# Side-chain swaps in a nanobody against an enamine/imine deaminase

The starting design is a nanobody that sits against a largely helical face of an enamine/imine deaminase from Pseudomonadota.

Target: MEIKRFLIEDQMKPVSHYCHSVRAGELIWVSGIVGMTADGHIPEDTKSQFDIALDAMDVCLRAAGGRPHTVTKVQIFLTDISERGLINPAREVYFGEHRPASTLVEVSALVDPRMKVEIECMGIAV

Starting nanobody: QVQLQESGGGLVQAGGSLRLSCAASERTFYLFYMGWYRQAPGKEREFVATISLFGTTKYADSVKGRFTISRDNAKNTVYLQMNSLKPEDTAVYYCAAIDIREGGEEYYWGQGTQVTVSS

Co-folded model of the target and the binder:
């Protein structure tokens, strides 16, 4: 089984030892993505951060051959679980009728104190 | 099938501004990546700008800082605000769309709108 690793030039460069996404056969894993633009801007609010993270997740997924309807699992980490309603509209738009398995939890911190949300996913290549 | 109609092109003096619009005939417009491409006479069609579902933008280096892409999902419309126009910006500008639900990278194209920048 061949393993392909993707680094996408117009995305935030990995700051540690990881790539944007991995494909093994048909299976895809997308690294955790935070709400920071490629040039380092982090909006203050959770909704804006999630919009950025979800757009970036789609890019990384598509590079590996995935699509919104082929996502099998998402994991979402919030620093304030009471804000989960703010990200629901974007989730509903992106996944539509193809609801993935999901974990959504509160964490005590992300790698930068300004970060309020991180998302990762797994999927199948088409 | 998505139909795209550009408007707002025209003749403008160097240093001037134009705002292009692209109206889409599609109820699920919010599931489309939208973009602008341009083609000068005798040249290949080239990337200008894109905007993702949730507002993430990307620009060609030649237009960064001068052009701004935006979208209004309520009006099914994407815009290109072009400031500080140069004669080199003269081209037919095309609206482009990608349905994120499809398995391929198929572009839907508008018919184009002419932008002419005089010195």
């Amino acid at each position: 089984m061949e393993i392909k690793r993707f680094l996408i030039e117009d995305q935030m460069k990995p700051v540690s030892h990881y790539c944007h996404s991995v494909r093994a056969g048909e299976l895809i894993w997308v690294s955790g993505i935070v709400g920071m633009t490629a040039d380092g801007h982090i909006p203050e609010d959770t909704k804006s951060q999630f919009d950025i993270a979800l757009d970036a997740m789609d890019v990384c997924l598509r590079a590996a051959g995935g699509r919104p309807h082929t996502v099998t699992k998402v994991q979402i980490f919030l620093t304030d679980i009471s804000e989960r309603g703010l990200i629901n509209p974007a989730r509903e738009v992106y996944f539509g009728e193809h609801r993935p398995a999901s974990t959504l939890v509160e964490v005590s911190a992300l790698v930068d104190p300004r970060m309020k949300v991180e998302i990762e996913c797994m999927g199948i290549a088409v | 099938q998505v139909q795209l109609q550009e408007s707002g092109g025209g003749l403008v003096q160097a240093g001037g501004s134009l705002r292009l619009s692209c109206a889409a005939s599609e109820r699920t417009f919010y599931l489309f990546y939208m973009g602008w491409y341009r083609q000068a006479p005798g040249k290949e069609r080239e990337f200008v700008a894109t905007i993702s579902l949730f507002g993430t933008t990307k620009y060609a280096d030649s237009v960064k800082g001068r052009f701004t892409i935006s979208r209004d999902n309520a009006k099914n419309t994407v815009y290109l605000q072009m400031n500080s126009l140069k004669p080199e910006d003269t081209a037919v500008y095309y609206c482009a769309a990608i349905d994120i639900r499809e398995g391929g990278e198929e572009y839907y194209w508008g018919q184009g709108t002419q932008v002419t920048v005089s010195s």

All three binding loops reach the target. CDR1 touches target Val93, CDR2 gathers around target Asp55, and CDR3 meets target Arg62 and Arg67. Residues are numbered sequentially along each chain, not by an antibody scheme.

The structures and binding changes all come from a computational model, not from measurement. Each candidate carries one swap and is compared with the reference, the best design so far.

## Leucine in place of Phe54

Binder Phe54, in CDR2, lies against target Asp51, Leu54, Asp55, Ala90, Val93 and Tyr94, and makes a backbone hydrogen bond to Asp55. With leucine here, predicted affinity improves, and the candidate becomes the reference.

Leucine keeps most of this packing but loses the Asp51 contact and the hydrogen bond. The pose shifts: binder Leu31 and Ser52 gain hydrogen bonds to target Arg62 and Asp55 respectively, and binder Asp99 pairs with target Arg67. The smaller side chain may let the loops settle more favorably.

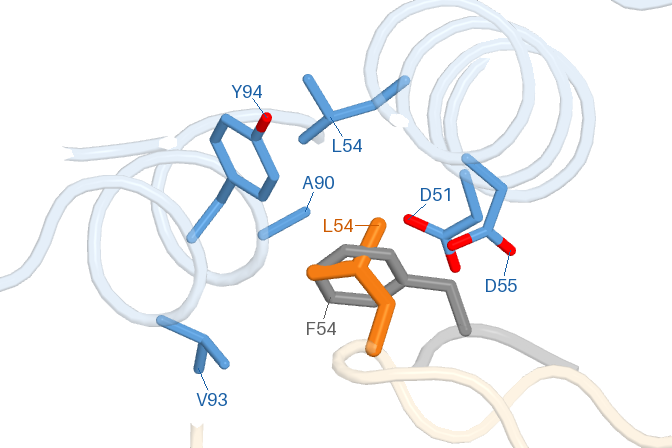
Leucine (orange) in place of binder Phe54 (gray), with target residues including Leu54, Asp55 and Tyr94 in blue. Only one of the repeated predictions is pictured each time, with dashes for its possible hydrogen bonds; the text counts only contacts that most of the models share.

## Tryptophan in place of Leu54

Binder Leu54 touches target Leu54, Asp55, Ala90, Val93 and Tyr94. The tryptophan variant is predicted to be a far weaker binder than the reference.

No reliable pose emerges. The double ring is probably too bulky for this mostly nonpolar patch, and leucine stays.

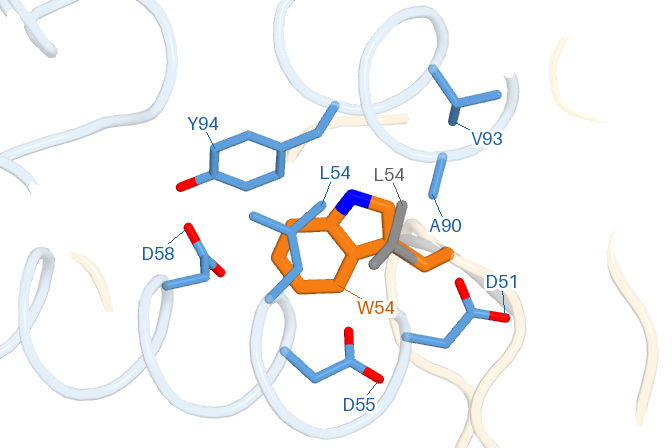
Tryptophan in place of binder Leu54, laid onto the reference pose near target Leu54, Ala90 and Tyr94.

## Proline in place of Ile100

In CDR3, binder Ile100 rests on target Arg62 and forms a backbone hydrogen bond with target Arg67. The proline variant's computed affinity is much lower.

The model cannot place this candidate with confidence. Proline restricts the backbone and lacks an amide hydrogen, so it may distort the loop as well as remove isoleucine's packing.

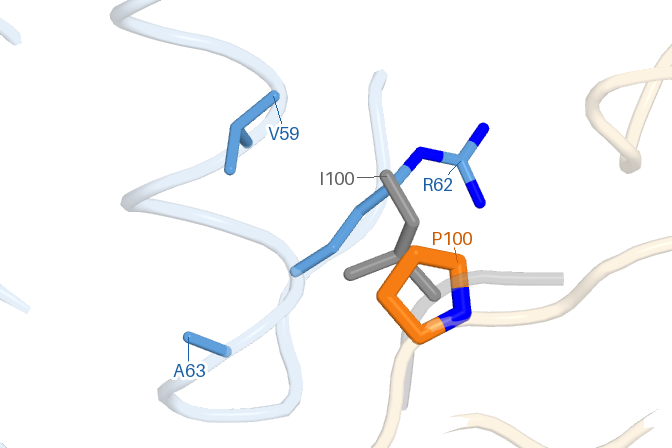
Proline in place of binder Ile100, with target Val59, Arg62 and Ala63.

## Serine in place of Phe32

Binder Phe32, in CDR1, has no lasting contact with the target. Serine improves the modelled affinity and is carried forward.

Ser32 touches target Arg62, and binder Ile100 gains contact with target Val59, although binder Leu31 and Tyr33 lose their hydrogen bonds to the target. Removing the ring plausibly gives the neighboring CDR3 room to fit against the helix.

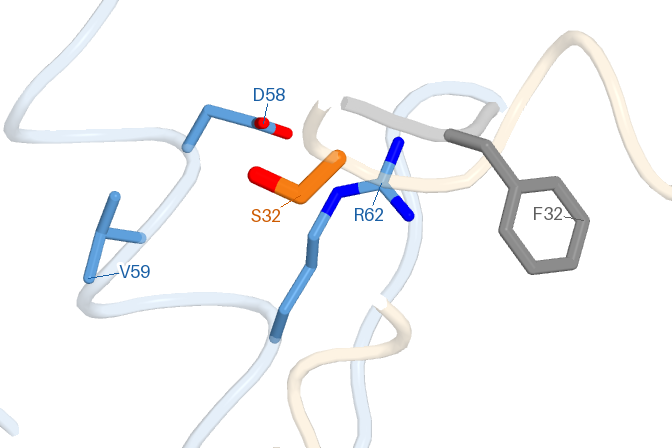
Serine in place of binder Phe32, with the earlier binder laid onto the new pose near target Asp58, Val59 and Arg62.

## Arginine in place of Thr56

Binder Thr56, in CDR2, hydrogen-bonds to target Asp55. The arginine variant is expected to bind about as well as the reference, which keeps threonine.

Arginine forms a salt bridge with the same aspartate and reaches target Asp51 and Ile52. These gains may only repay the lost hydrogen bond and the cost of ordering a long side chain.

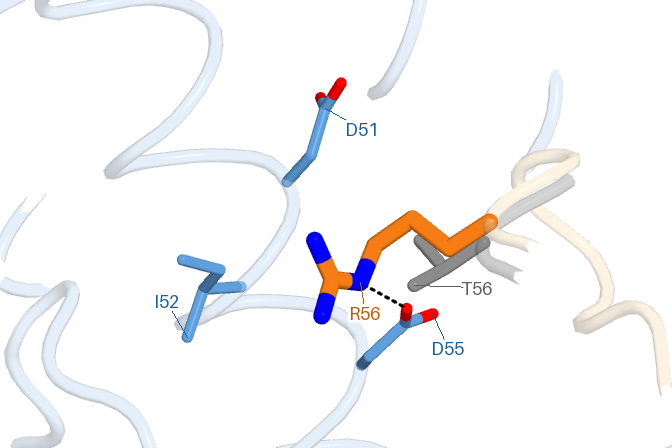
Arginine in place of binder Thr56, with target Asp51, Ile52 and Asp55.

## Asparagine in place of Ile100

Binder Ile100 now nestles against target Val59, Arg62 and Ala63. With asparagine, predicted affinity is far below that of the reference.

The pose is uncertain. Asparagine is similar in size, but its polar amide likely suits neither valine and alanine nor the hydrocarbon stem of arginine.

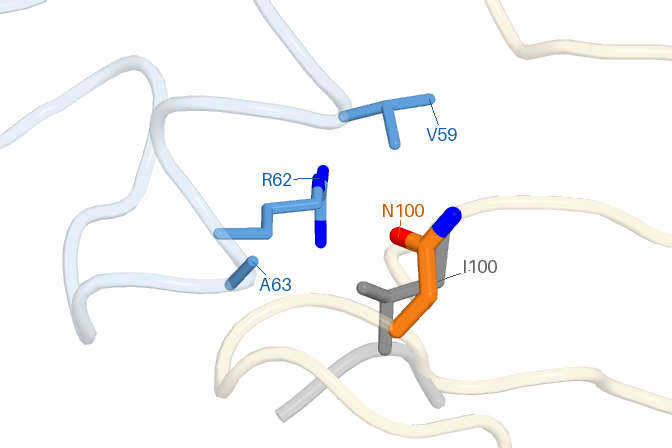
Asparagine in place of binder Ile100, laid onto the reference pose near target Val59, Arg62 and Ala63.

## Aspartate in place of Ile100

This swap puts a negative charge where isoleucine meets target Val59, Arg62 and Ala63. Computed affinity worsens sharply.

There is no dependable pose to inspect. Any attraction to target Arg62 seems insufficient to offset lost nonpolar packing and the cost of stripping water from a carboxylate.

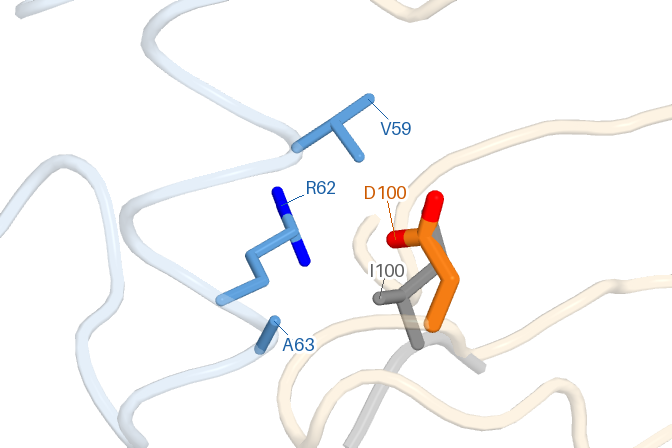
Aspartate in place of binder Ile100, laid onto the reference pose near target Val59, Arg62 and Ala63.

## Phenylalanine in place of Glu102

In the reference, Glu102 of CDR3 forms salt bridges with target Lys4 and Arg23 and leans on target Phe6, all on strands. Phenylalanine makes a much weaker binder in the prediction.

The model finds no convincing arrangement. A ring could in principle stack with target Phe6, but that apparently cannot replace the charge pairing.

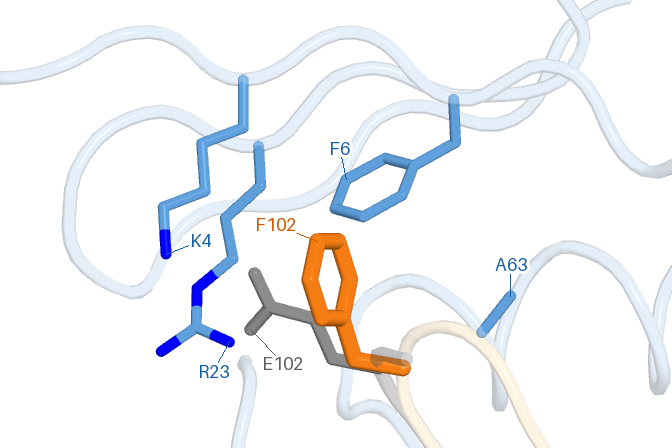
Phenylalanine in place of binder Glu102, with target Lys4, Phe6 and Arg23.

## Asparagine in place of Leu54

Binder Leu54 currently contacts target Leu54, Asp55, Ala90 and Val93. The asparagine variant's modelled affinity is far lower.

Its placement is unresolved. Because asparagine roughly matches leucine in shape, the result suggests that this patch needs nonpolar character as well as a suitable size.

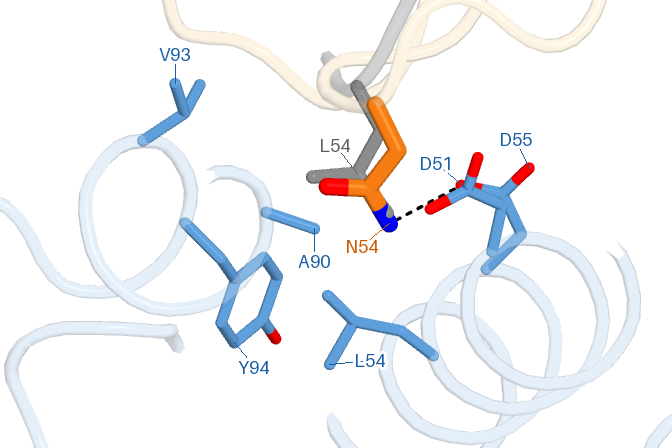
Asparagine in place of binder Leu54, with target Leu54, Asp55, Ala90 and Val93.

## Arginine in place of Glu102

This swap reverses the charge of the binder residue that meets target Lys4, Phe6 and Arg23. Predicted affinity drops steeply.

No trustworthy pose results. Arginine would face positive side chains, so repulsion probably adds to the loss of the salt bridges.

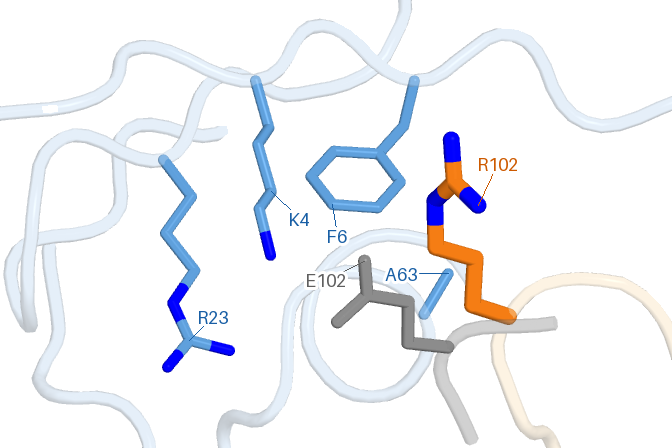
Arginine in place of binder Glu102, with target Lys4, Phe6 and Arg23.

## Arginine in place of Leu54

Here a positive side chain replaces the leucine lying against target Leu54, Asp55, Ala90 and Val93. The candidate is computed to be a far weaker binder than the reference.

The model settles on no clear complex. Despite the nearby aspartate, arginine is likely too long and too polar for this patch.

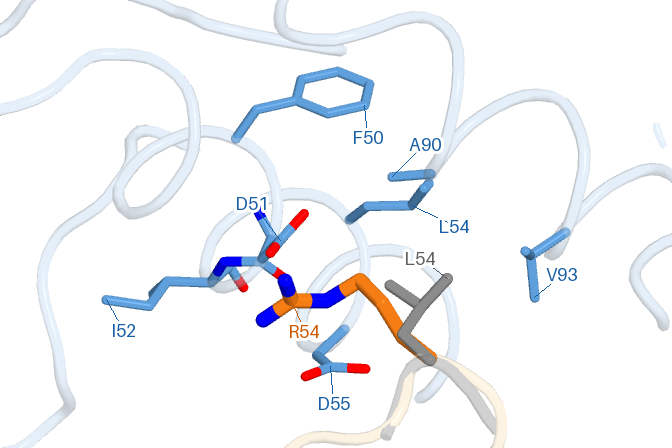
Arginine in place of binder Leu54, laid onto the reference pose near target Asp51, Leu54, Asp55 and Ala90.

## Tyrosine in place of Glu105

Binder Glu105, in CDR3, sits near another negative charge, target Asp10. The tyrosine variant's expected affinity is about the same, so glutamate remains.

Tyrosine hydrogen-bonds to that aspartate. Trading repulsion for a bond looks favorable, and the contacts alone do not explain the unchanged result.

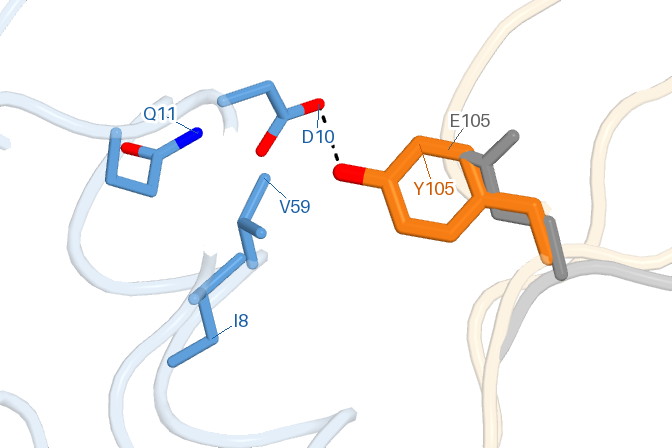
Tyrosine in place of binder Glu105, with target Ile8, Asp10 and Gln11.

## Asparagine in place of Arg101

Binder Arg101, in CDR3, only grazes target Arg62 and Ala63. With asparagine, predicted affinity is roughly maintained, and the reference stands.

Asparagine brushes the same residues and target Arg67. Binder Glu102 trades contact with target Phe6 for Gly65, and binder Ser32 leaves target Arg62. Neither side chain at position 101 seems to contribute much.

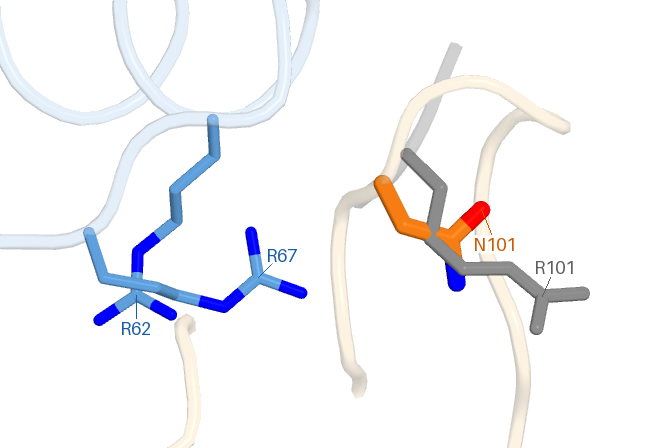
Asparagine in place of binder Arg101, with target Arg62 and Arg67.

## Tyrosine in place of Ser52

Binder Ser52, in CDR2, makes a hydrogen bond to target Asp55. The tyrosine variant is predicted to be a far stronger binder and becomes the reference.

Tyrosine lies across target Asp55 and Val59. Backbone hydrogen bonds form from binder Leu53 and Leu54 to target Asp55, and from binder Leu31 to target Arg62, while binder Leu54 loses target Val93. The ring probably covers helix surface beyond serine's reach and helps seat the loop.

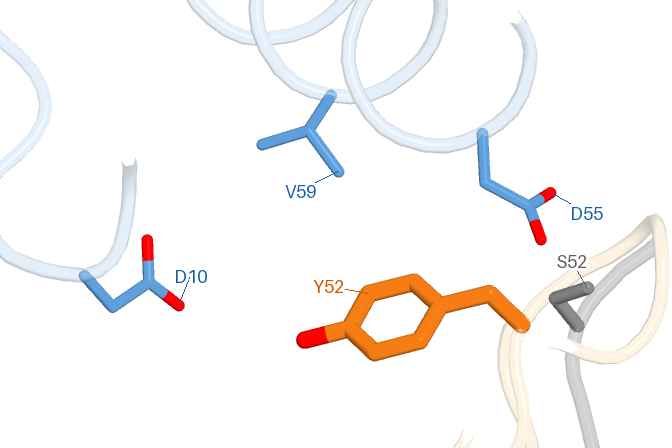
Tyrosine in place of binder Ser52, with target Asp10, Asp55 and Val59.

## Arginine in place of Tyr52

Binder Tyr52 covers target Asp55 and Val59. With arginine, modelled affinity is lower, so tyrosine is retained.

Arginine touches the same residues, so the contacts offer little explanation. It makes no salt bridge with the aspartate, and a flexible chain may pack less well than a rigid ring.

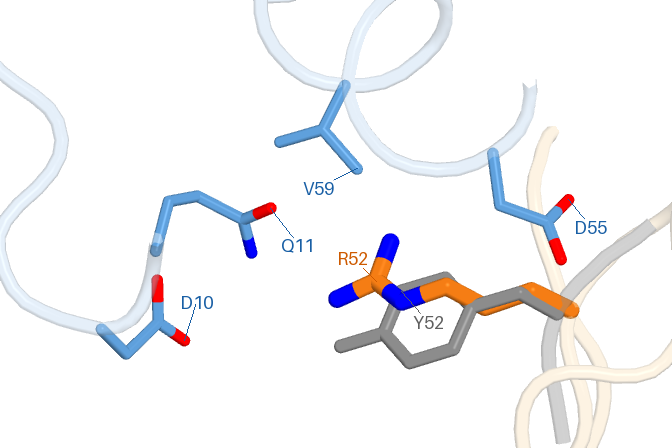
Arginine in place of binder Tyr52, with target Asp10, Gln11, Asp55 and Val59.

## The resulting design

The best design of the series carries serine in place of Phe32, tyrosine in place of Ser52 and leucine in place of Phe54. It is predicted to bind far better than the start, and its interface is modelled with confidence.

Final nanobody: QVQLQESGGGLVQAGGSLRLSCAASERTFYLSYMGWYRQAPGKEREFVATIYLLGTTKYADSVKGRFTISRDNAKNTVYLQMNSLKPEDTAVYYCAAIDIREGGEEYYWGQGTQVTVSS

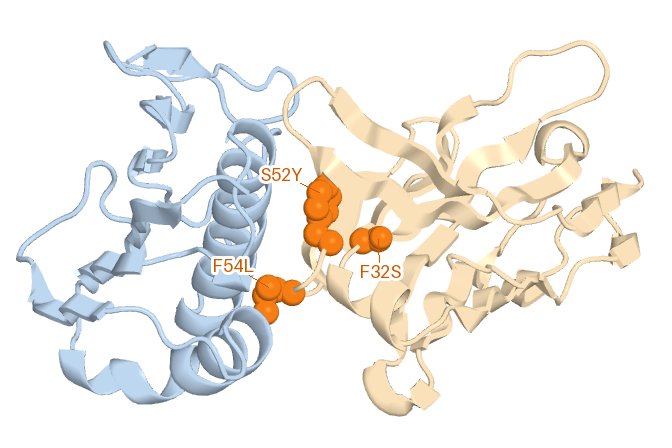
The final complex, with the target pale blue, the binder pale orange and the side chains that differ from the start as orange spheres.

## What this target wants from a binder

The predictions favor a CDR2 that surrounds target Asp55 with hydrogen bonds from its backbone and Thr56, while covering the nonpolar surface nearby. Tyrosine does best among the residues tried at binder position 52. Position 54 favors a medium-sized hydrophobic residue, with leucine ahead of phenylalanine. In CDR1, a small serine is preferred to phenylalanine at position 32, perhaps for an indirect reason.

In CDR3, the predictions favor hydrophobic Ile100 against target Val59, Arg62 and Ala63, and acidic Glu102 beside target Lys4 and Arg23. Binder positions 56, 101 and 105 each tolerate the one alternative tried, without clear gain.

On the binder, the predictions argue against tryptophan or polar side chains at position 54, proline or polar side chains at 100, loss of the negative charge at 102, and arginine in place of Tyr52.